Student: The target is a DUF4254 domain-containing protein from Nocardia nova: MFQSDSYLSDEALPWVVREPESGQLPTAVQLLSVFQGNRFRDHELYRSAWAFVLLHRSRIETADSALVAEIDQRRLELIEEINEWSAQVHPLAHITLRIGALGTAVDRLARAWVEANHGLANVDAGTSASRRRWLRLAELVGGYNDLVQQSLGAARQWPTLAS

The starting design is this 64-residue minibinder: MSKKKKKKKIKRLKRAFRSFQPMYKDAYDYIKKNGDPNEETIKILRQLKKIMEFIKEEIKEVED

Backbone model:
């Protein structure tokens, strides 16, 4: 398992990730700030998002198929943890979103972030492949924010049912 | 690609661009305030600038 404590130091990080609004899912911007290694106050999606970044970094850097299988199993467990958490603490969002969509969306965002950053840092910077990886991330960001807006719209439409 | 699908794609790209703008501004302002930026902070700023440039280019290509 790969972990970097440098992302948790106040001196090393540019800022603290903003907390989500009470009762709302984090936005894509908040998740991207976590992916960058910024400090955050405890939150299930922030912890999971950071865990996904570490898993995807390890996955892209190893040729060991047994380790890849272990990483992929842990990713599936995290996806399920997110979906179970969402059902417990955001039931209107869970009803509005397709079951399983949130955990998968966060995993896909983290993967796209890691793939785009890995290419930039190594040999692919400025290539057509690098451009496509960054644009893939941009589209996933838009898609995730659409999911958040759908859950927010549902909560506003039915506030009395939430009580 | 149909005109309807082009319009939806452009709308999503513009929303993504607006998601990255405040991150870029925060990173830039942090560097200005704190002076000598470490390598990690410079890398983040370059990454954010590059993705924003790619989004603008893609919007132009889809519009054309």
């Amino acid at each position: 398992m790969f972990q970097s404590d440098s992302y948790l130091s106040d001196e090393a990080l540019p800022w603290v990730v903003r907390e989500p609004e009470s009762g709302q899912l984090p936005t894509a911007v908040q998740l991207l700030s976590v992916f960058q290694g910024n400090r955050f106050r405890d939150h299930e999606l922030y912890r999971s998002a950071w865990a996904f970044v570490l898993l995807h970094r390890s996955r892209i850097e190893t040729a060991d198929s047994a380790l890849v299988a272990e990483i992929d199993q842990r990713r599936l467990e995290l996806i399920e943890e997110i979906n179970e958490w969402s059902a417990q603490v955001h039931p209107l969002a869970h009803i509005t979103l397709r079951i399983g969509a949130l955990g998968t969306a966060v995993d896909r965002l983290a993967r796209a972030w890691v793939e785009a950053n890995h290419g930039l840092a190594n040999v692919d910077a400025g290539t057509s492949a690098s451009r496509r990886r960054w644009l893939r991330l941009a589209e996933l960001v838009g898609g995730y924010n659409d999911l958040v807006q759908q859950s927010l719209g549902a909560a506003r439409q039915w506030p009395t049912l939430a009580s | 690609m149909s005109k309807k699908k082009k319009k939806k794609k452009i709308k999503r790209l513009k929303r993504a661009f607006r998601s990255f703008q405040p991150m870029y501004k925060d990173a830039y302002d942090y560097i200005k305030k704190n002076g000598d930026p470490n390598e990690e902070t410079i890398k983040i700023l370059r990454q954010l600038k590059k993705i924003m440039e790619f989004i603008k280019e893609e919007i132009k290509e889809v519009e054309d």

How does it sit on the target?

Tutor: The binder has two helices, but no reliable placement, so its contacts are unknown. All structures and binding effects here are computed estimates, untested by experiment.

Student: Is predicted binding enhanced by Ser19→Phe/Leu48→Asn, one substitution in each binder helix?

Tutor: No, diminished, and the binder remains unplaced. Asparagine may suit a helix less well than leucine, but the two effects can't be separated.

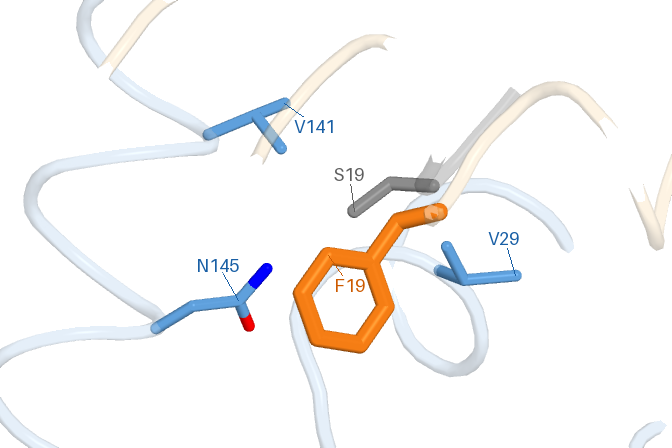
Ser19→Phe with the target's Val29, Val141 and Asn145; old side chains are gray, new ones orange and target residues blue. Only one of the repeated predictions is pictured each time, with dashes for its possible hydrogen bonds; the text goes by what most predictions agree on, which may be fewer bonds.

Student: Does predicted binding go down with Lys50→Pro, in the second helix?

Tutor: Yes, it goes down, again without a dependable pose. Proline lacks a backbone NH for hydrogen bonding and probably disrupts the helix.

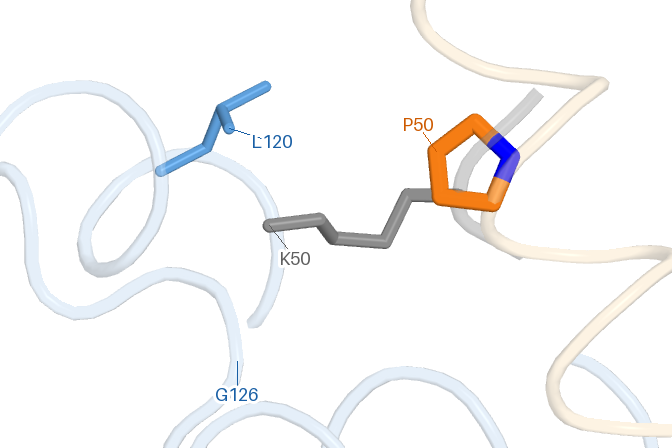
Lys50→Pro with the target's Leu120 and Gly126.

Student: Is modeled binding gained or reduced with Phe54→His, a turn further along?

Tutor: Reduced. The position may prefer a nonpolar ring to a polar one, though there are no trustworthy contacts to check.

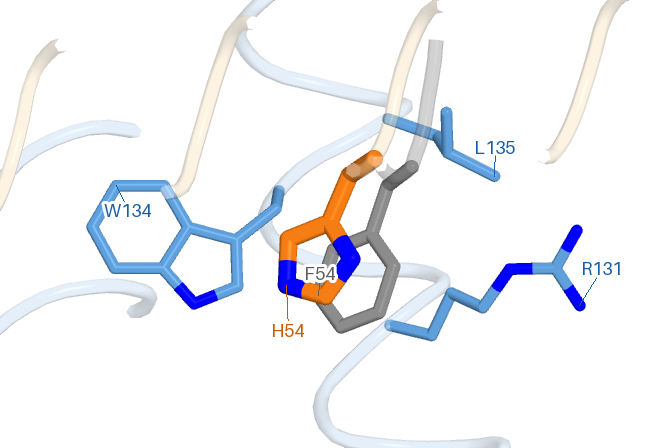
Phe54→His with the target's Arg131, Trp134 and Leu135.

Student: Next door, does Ile55→Trp leave the target bound more firmly in the predictions?

Tutor: No, less firmly. Tryptophan may be too bulky here, but the placement is too uncertain to say.

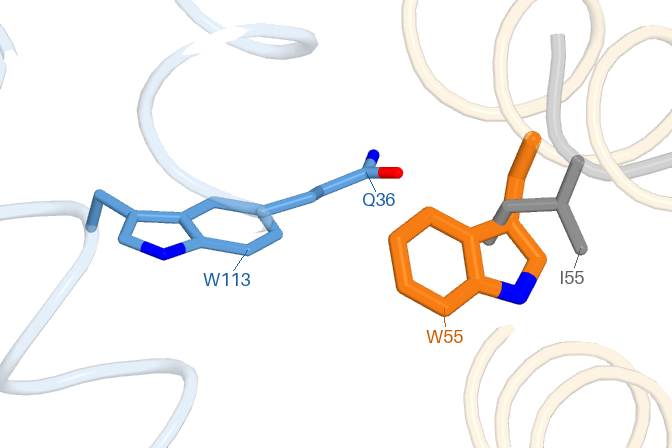
Ile55→Trp with the target's Gln36 and Trp113, the old binder laid onto the new pose.

Student: Would you expect Gln47→Glu, also in the second helix, to loosen the hold?

Tutor: Yes, the predicted hold loosens. The shape is similar, so the negative charge or lost hydrogen-bond donor may matter. The binder is still unsettled.

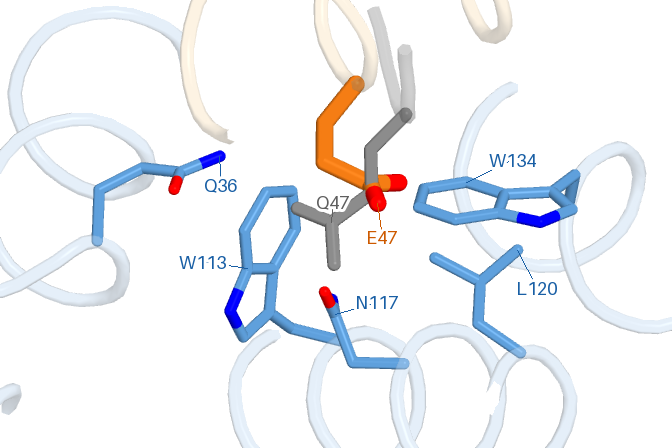
Gln47→Glu with the target's Trp113, Asn117, Leu120 and Trp134.

Student: Does Phe54→Met enhance predicted binding?

Tutor: No, it diminishes it, and no clear pose emerges. Methionine is nonpolar but flexible, so perhaps the flat ring counts too.

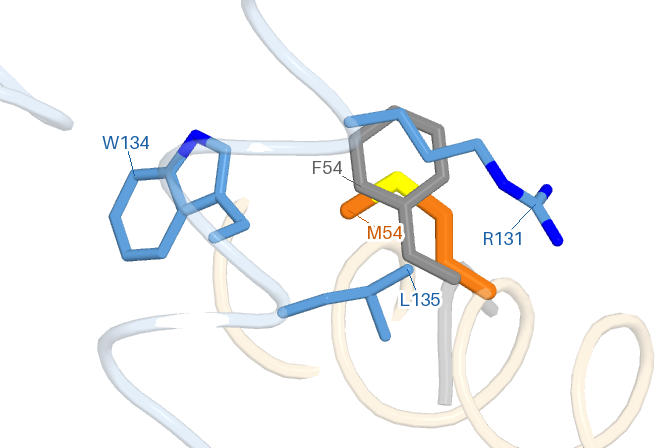
Phe54→Met with the target's Arg131, Trp134 and Leu135.

Student: And with Phe54→Gly, does modeled binding go down?

Tutor: Yes, it falls, with the placement still unresolved. Glycine removes the side chain and tends to destabilize helices; either could contribute.

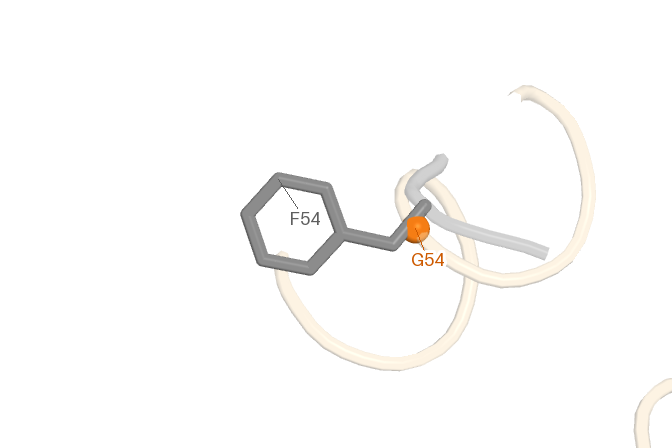
Phe54→Gly, the old binder laid onto the new pose, with no target residue close enough to draw.

Student: Is predicted binding gained or reduced with Glu58→Gly, late in the second helix?

Tutor: Reduced. A charge and a good helix former both go, though no reliable contacts show which matters.

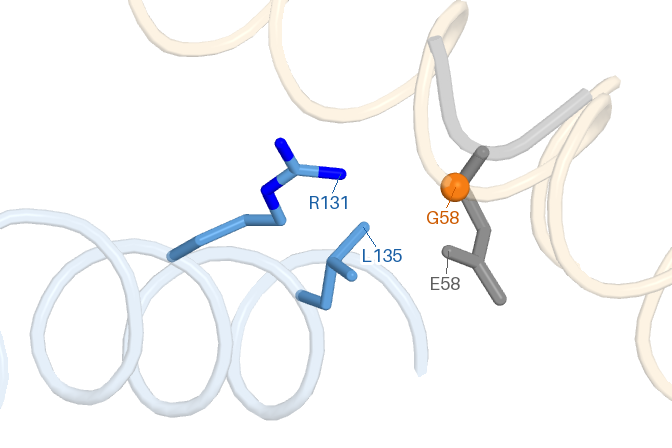
Glu58→Gly with the target's Arg131 and Leu135.

Student: Does Glu58→Pro give firmer modeled binding than the starting design?

Tutor: No, less firm, and still without a credible pose. Proline also removes the charge and may distort the helix. None of these substitutions is kept.

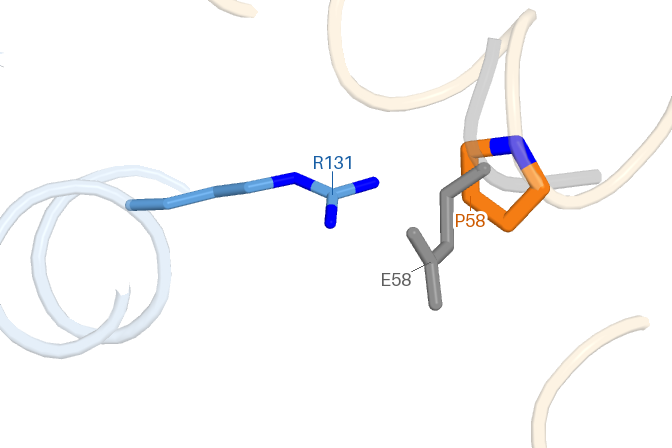
Glu58→Pro with the target's Arg131, the old binder laid onto the new pose.

Student: Would you expect Pro22→Gln, in the first helix, to loosen the hold?

Tutor: No, the predicted hold tightens greatly. The binder now has a defined pose, with Gln22 resting against the target's Val29. One contact seems too little to explain so much; removing proline probably lets the helix form regularly and present its neighboring side chains. This becomes the working design.

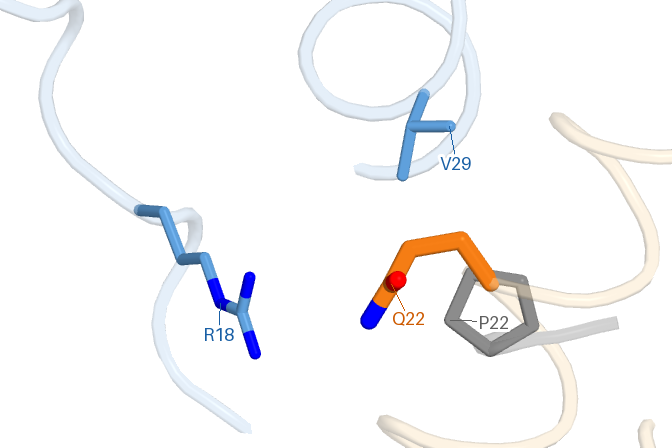
Pro22→Gln with the target's Arg18 and Val29.

Student: In that design, Gln47 hydrogen-bonds to the target's Asn117 and lies against its Trp134. Is predicted binding enhanced by Gln47→Lys?

Tutor: Yes, enhanced. Lysine keeps both contacts and reaches the target's Leu120, while the binder's Met23 loses touch with the target's Gln36. Lysine's long hydrocarbon stem probably suits the tryptophan, and its tip can donate a hydrogen bond, which the earlier glutamate could not. Lys47 is carried forward.

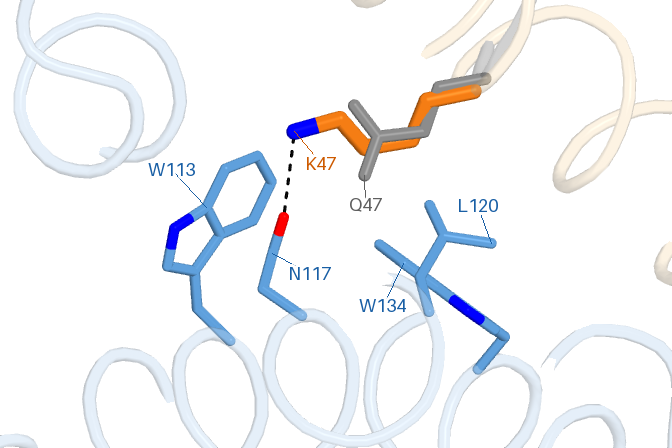
Gln47→Lys with the target's Trp113, Asn117, Leu120 and Trp134.

Student: The binder's Ile51 also leans on Trp134. Does predicted binding go down with Ile51→Val?

Tutor: No, it goes up instead. Valine still meets Trp134, and Lys47 loses its contact with Leu120, so that contact appears dispensable. A smaller side chain may fit more comfortably, but the contacts don't explain the gain. Val51 joins the working design.

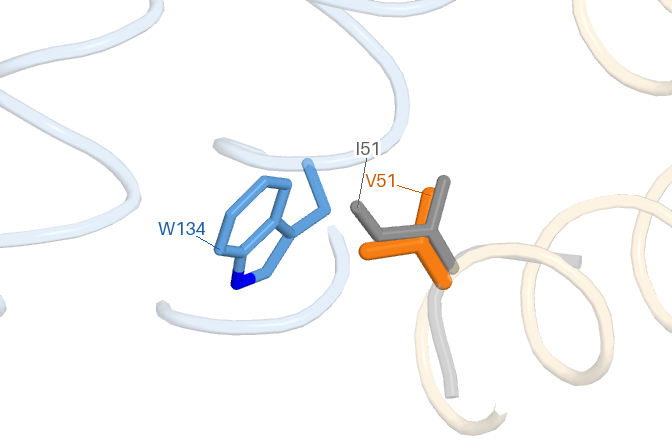
Ile51→Val with the target's Trp134.

Student: In the second helix, Glu40 has no consistent target contact, while Phe54 sits against the target's Arg131 and Trp134. Is modeled binding gained or reduced with Glu40→Val/Phe54→Glu?

Tutor: Greatly reduced. Val40 only grazes the target's Leu13, and Glu54 only brushes Arg131, Trp134 and Leu135. The binder's Glu57 also loses its salt bridge to Arg131. Losing the ring's packing is a plausible cause, though this pair can't establish that.

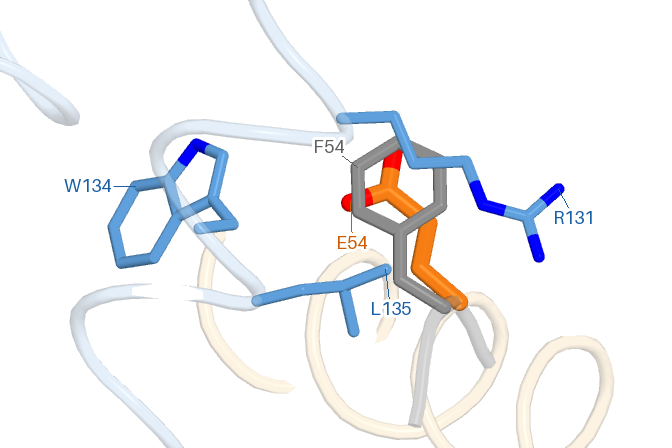
Phe54→Glu with the target's Arg131, Trp134 and Leu135.

Student: Does Phe54→Asp alone, replacing that same ring, bind the target more firmly than the working design in the predictions?

Tutor: No, far less firmly, and the binder no longer has a reliable pose. An acid near arginine sounds attractive, but aspartate probably can't replace a broad ring against Trp134 and Arg131. That fits histidine, methionine and glycine faring worse too. Phe54 stays.

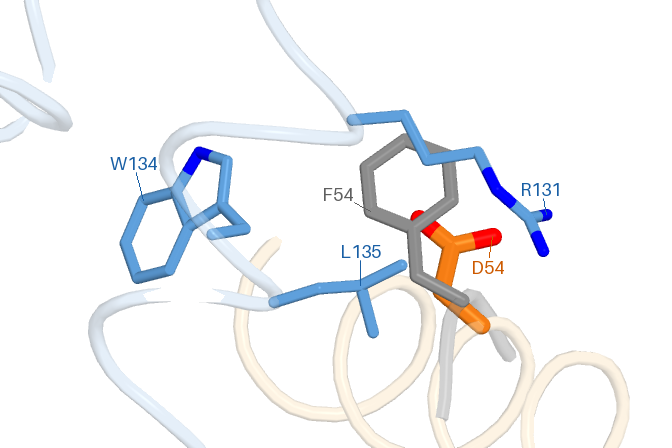
Phe54→Asp with the target's Arg131, Trp134 and Leu135.

Student: The binder's Glu58 forms a salt bridge with Arg131 and touches Leu135. Would you expect Glu58→Ser to loosen the hold?

Tutor: Yes, the modeled hold loosens. Serine keeps the Leu135 contact but loses the salt bridge. The binder's Arg12 gains a contact with the target's Gly142, apparently too little to compensate.

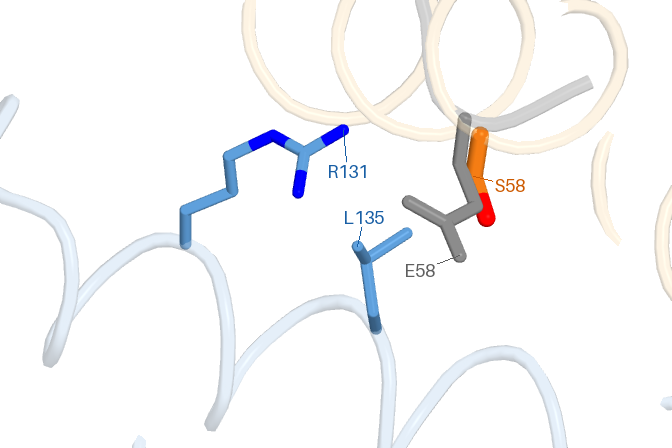
Glu58→Ser with the target's Arg131 and Leu135.

Student: Is predicted binding enhanced by Glu58→Leu, at that same spot by Arg131 and Leu135?

Tutor: No, sharply diminished, and the pose becomes uncertain. Leucine suits helices and might have suited Leu135, but it cannot pair with arginine. Glycine, proline, serine and leucine all remove the negative charge, which suggests that it matters. Glu58 stays.

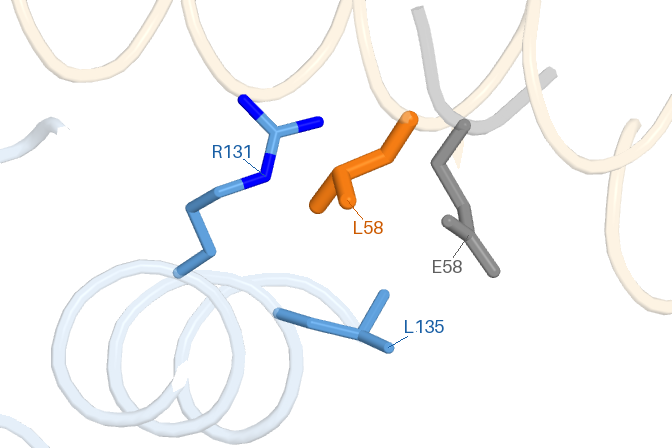
Glu58→Leu with the target's Arg131 and Leu135.

Student: In the first helix, Arg15 forms a salt bridge with the target's Asp146, and Ser19 hydrogen-bonds to its Asn145. Does predicted binding go down with Arg15→Val/Ser19→Thr?

Tutor: No, it rises, although both polar links are lost. Val15 lies against Asn145, and Thr19 nestles among the target's Ala28, Val29 and Val141. The binder's Arg12 picks up Gly142, while its Phe20 loses Ala138 and Val141.

Threonine's extra methyl may suit that nonpolar patch, where the earlier phenylalanine was perhaps too large. Neither was tried alone, however, and the credit here belongs to the pair. Both substitutions enter the working design.

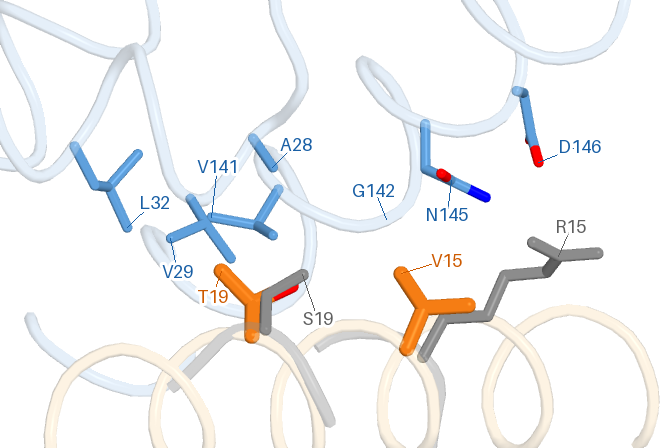
Arg15→Val/Ser19→Thr with the target's Ala28, Val29, Val141, Asn145 and Asp146.

Student: The binder's Ala16 is tucked against the target's Ala138 and Val141. Is modeled binding gained or reduced with Ala16→Gly?

Tutor: Neither; it's about the same. Glycine only skims those residues. The binder's Phe20 regains Ala138 and its Leu13 meets the target's Glu139, while its Thr41 loses the target's Trp15. These shifts may offset one another. The working design keeps Ala16.

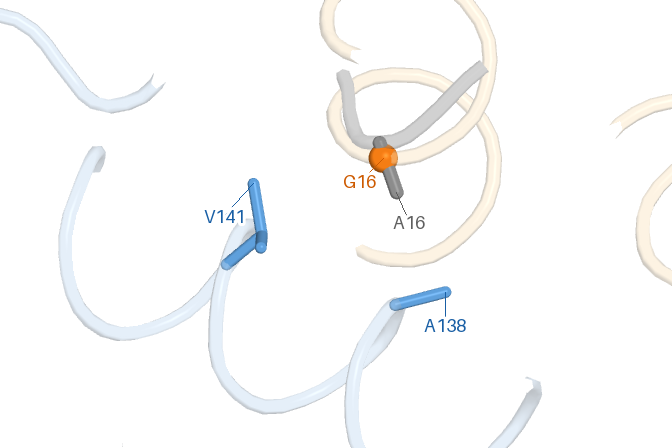
Ala16→Gly with the target's Ala138 and Val141.

Student: Which design is best overall?

Tutor: The one carrying Arg15→Val/Ser19→Thr/Pro22→Gln/Gln47→Lys/Ile51→Val, with a confidently modeled interface and far better predicted binding than the start: MSKKKKKKKIKRLKVAFRTFQQMYKDAYDYIKKNGDPNEETIKILRKLKKVMEFIKEEIKEVED

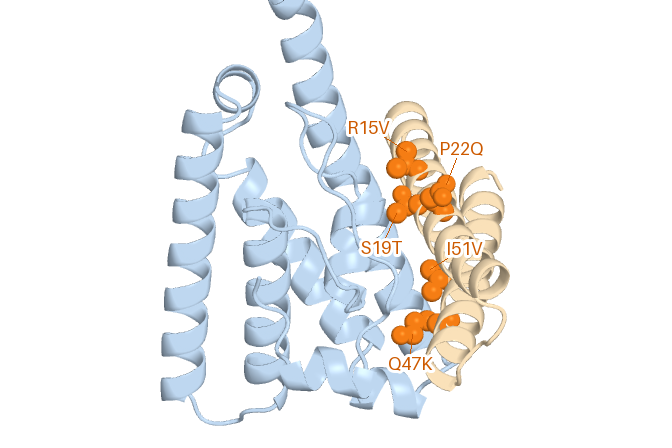
The whole final complex, target pale blue and binder pale orange, with side chains that differ from the start as orange spheres.

Student: So what does this target want from a binder?

Tutor: The predictions favor two uninterrupted helices with nonpolar packing in the middle and matched charges toward one end. On the first helix, they favor glutamine over proline at 22, and compact Val15 and Thr19 together, facing the target's Asn145 and its Ala28, Val29 and Val141 patch. Position 16 accepts alanine or glycine.

On the second helix, the target's Trp134 gathers the binder's Lys47, Val51 and Phe54. The favored side chains are a long hydrogen-bond donor reaching Asn117, a small nonpolar group and an aromatic ring, respectively. Position 58 favors glutamate, which joins Glu57 and Glu61 around the target's Arg131.

Other modeled contacts were never varied, so their importance is less certain. The binder's Lys9 and Arg12 pair with the target's Glu139 and Asp146, its Phe20 and Met23 cover Leu32, and its Ala27, Tyr30 and Thr41 meet the loop at Trp15.

The predictions argue against proline within either helix, acids at 47 or 54, tryptophan at 55, and giving up the ring at 54 or the negative charge at 58.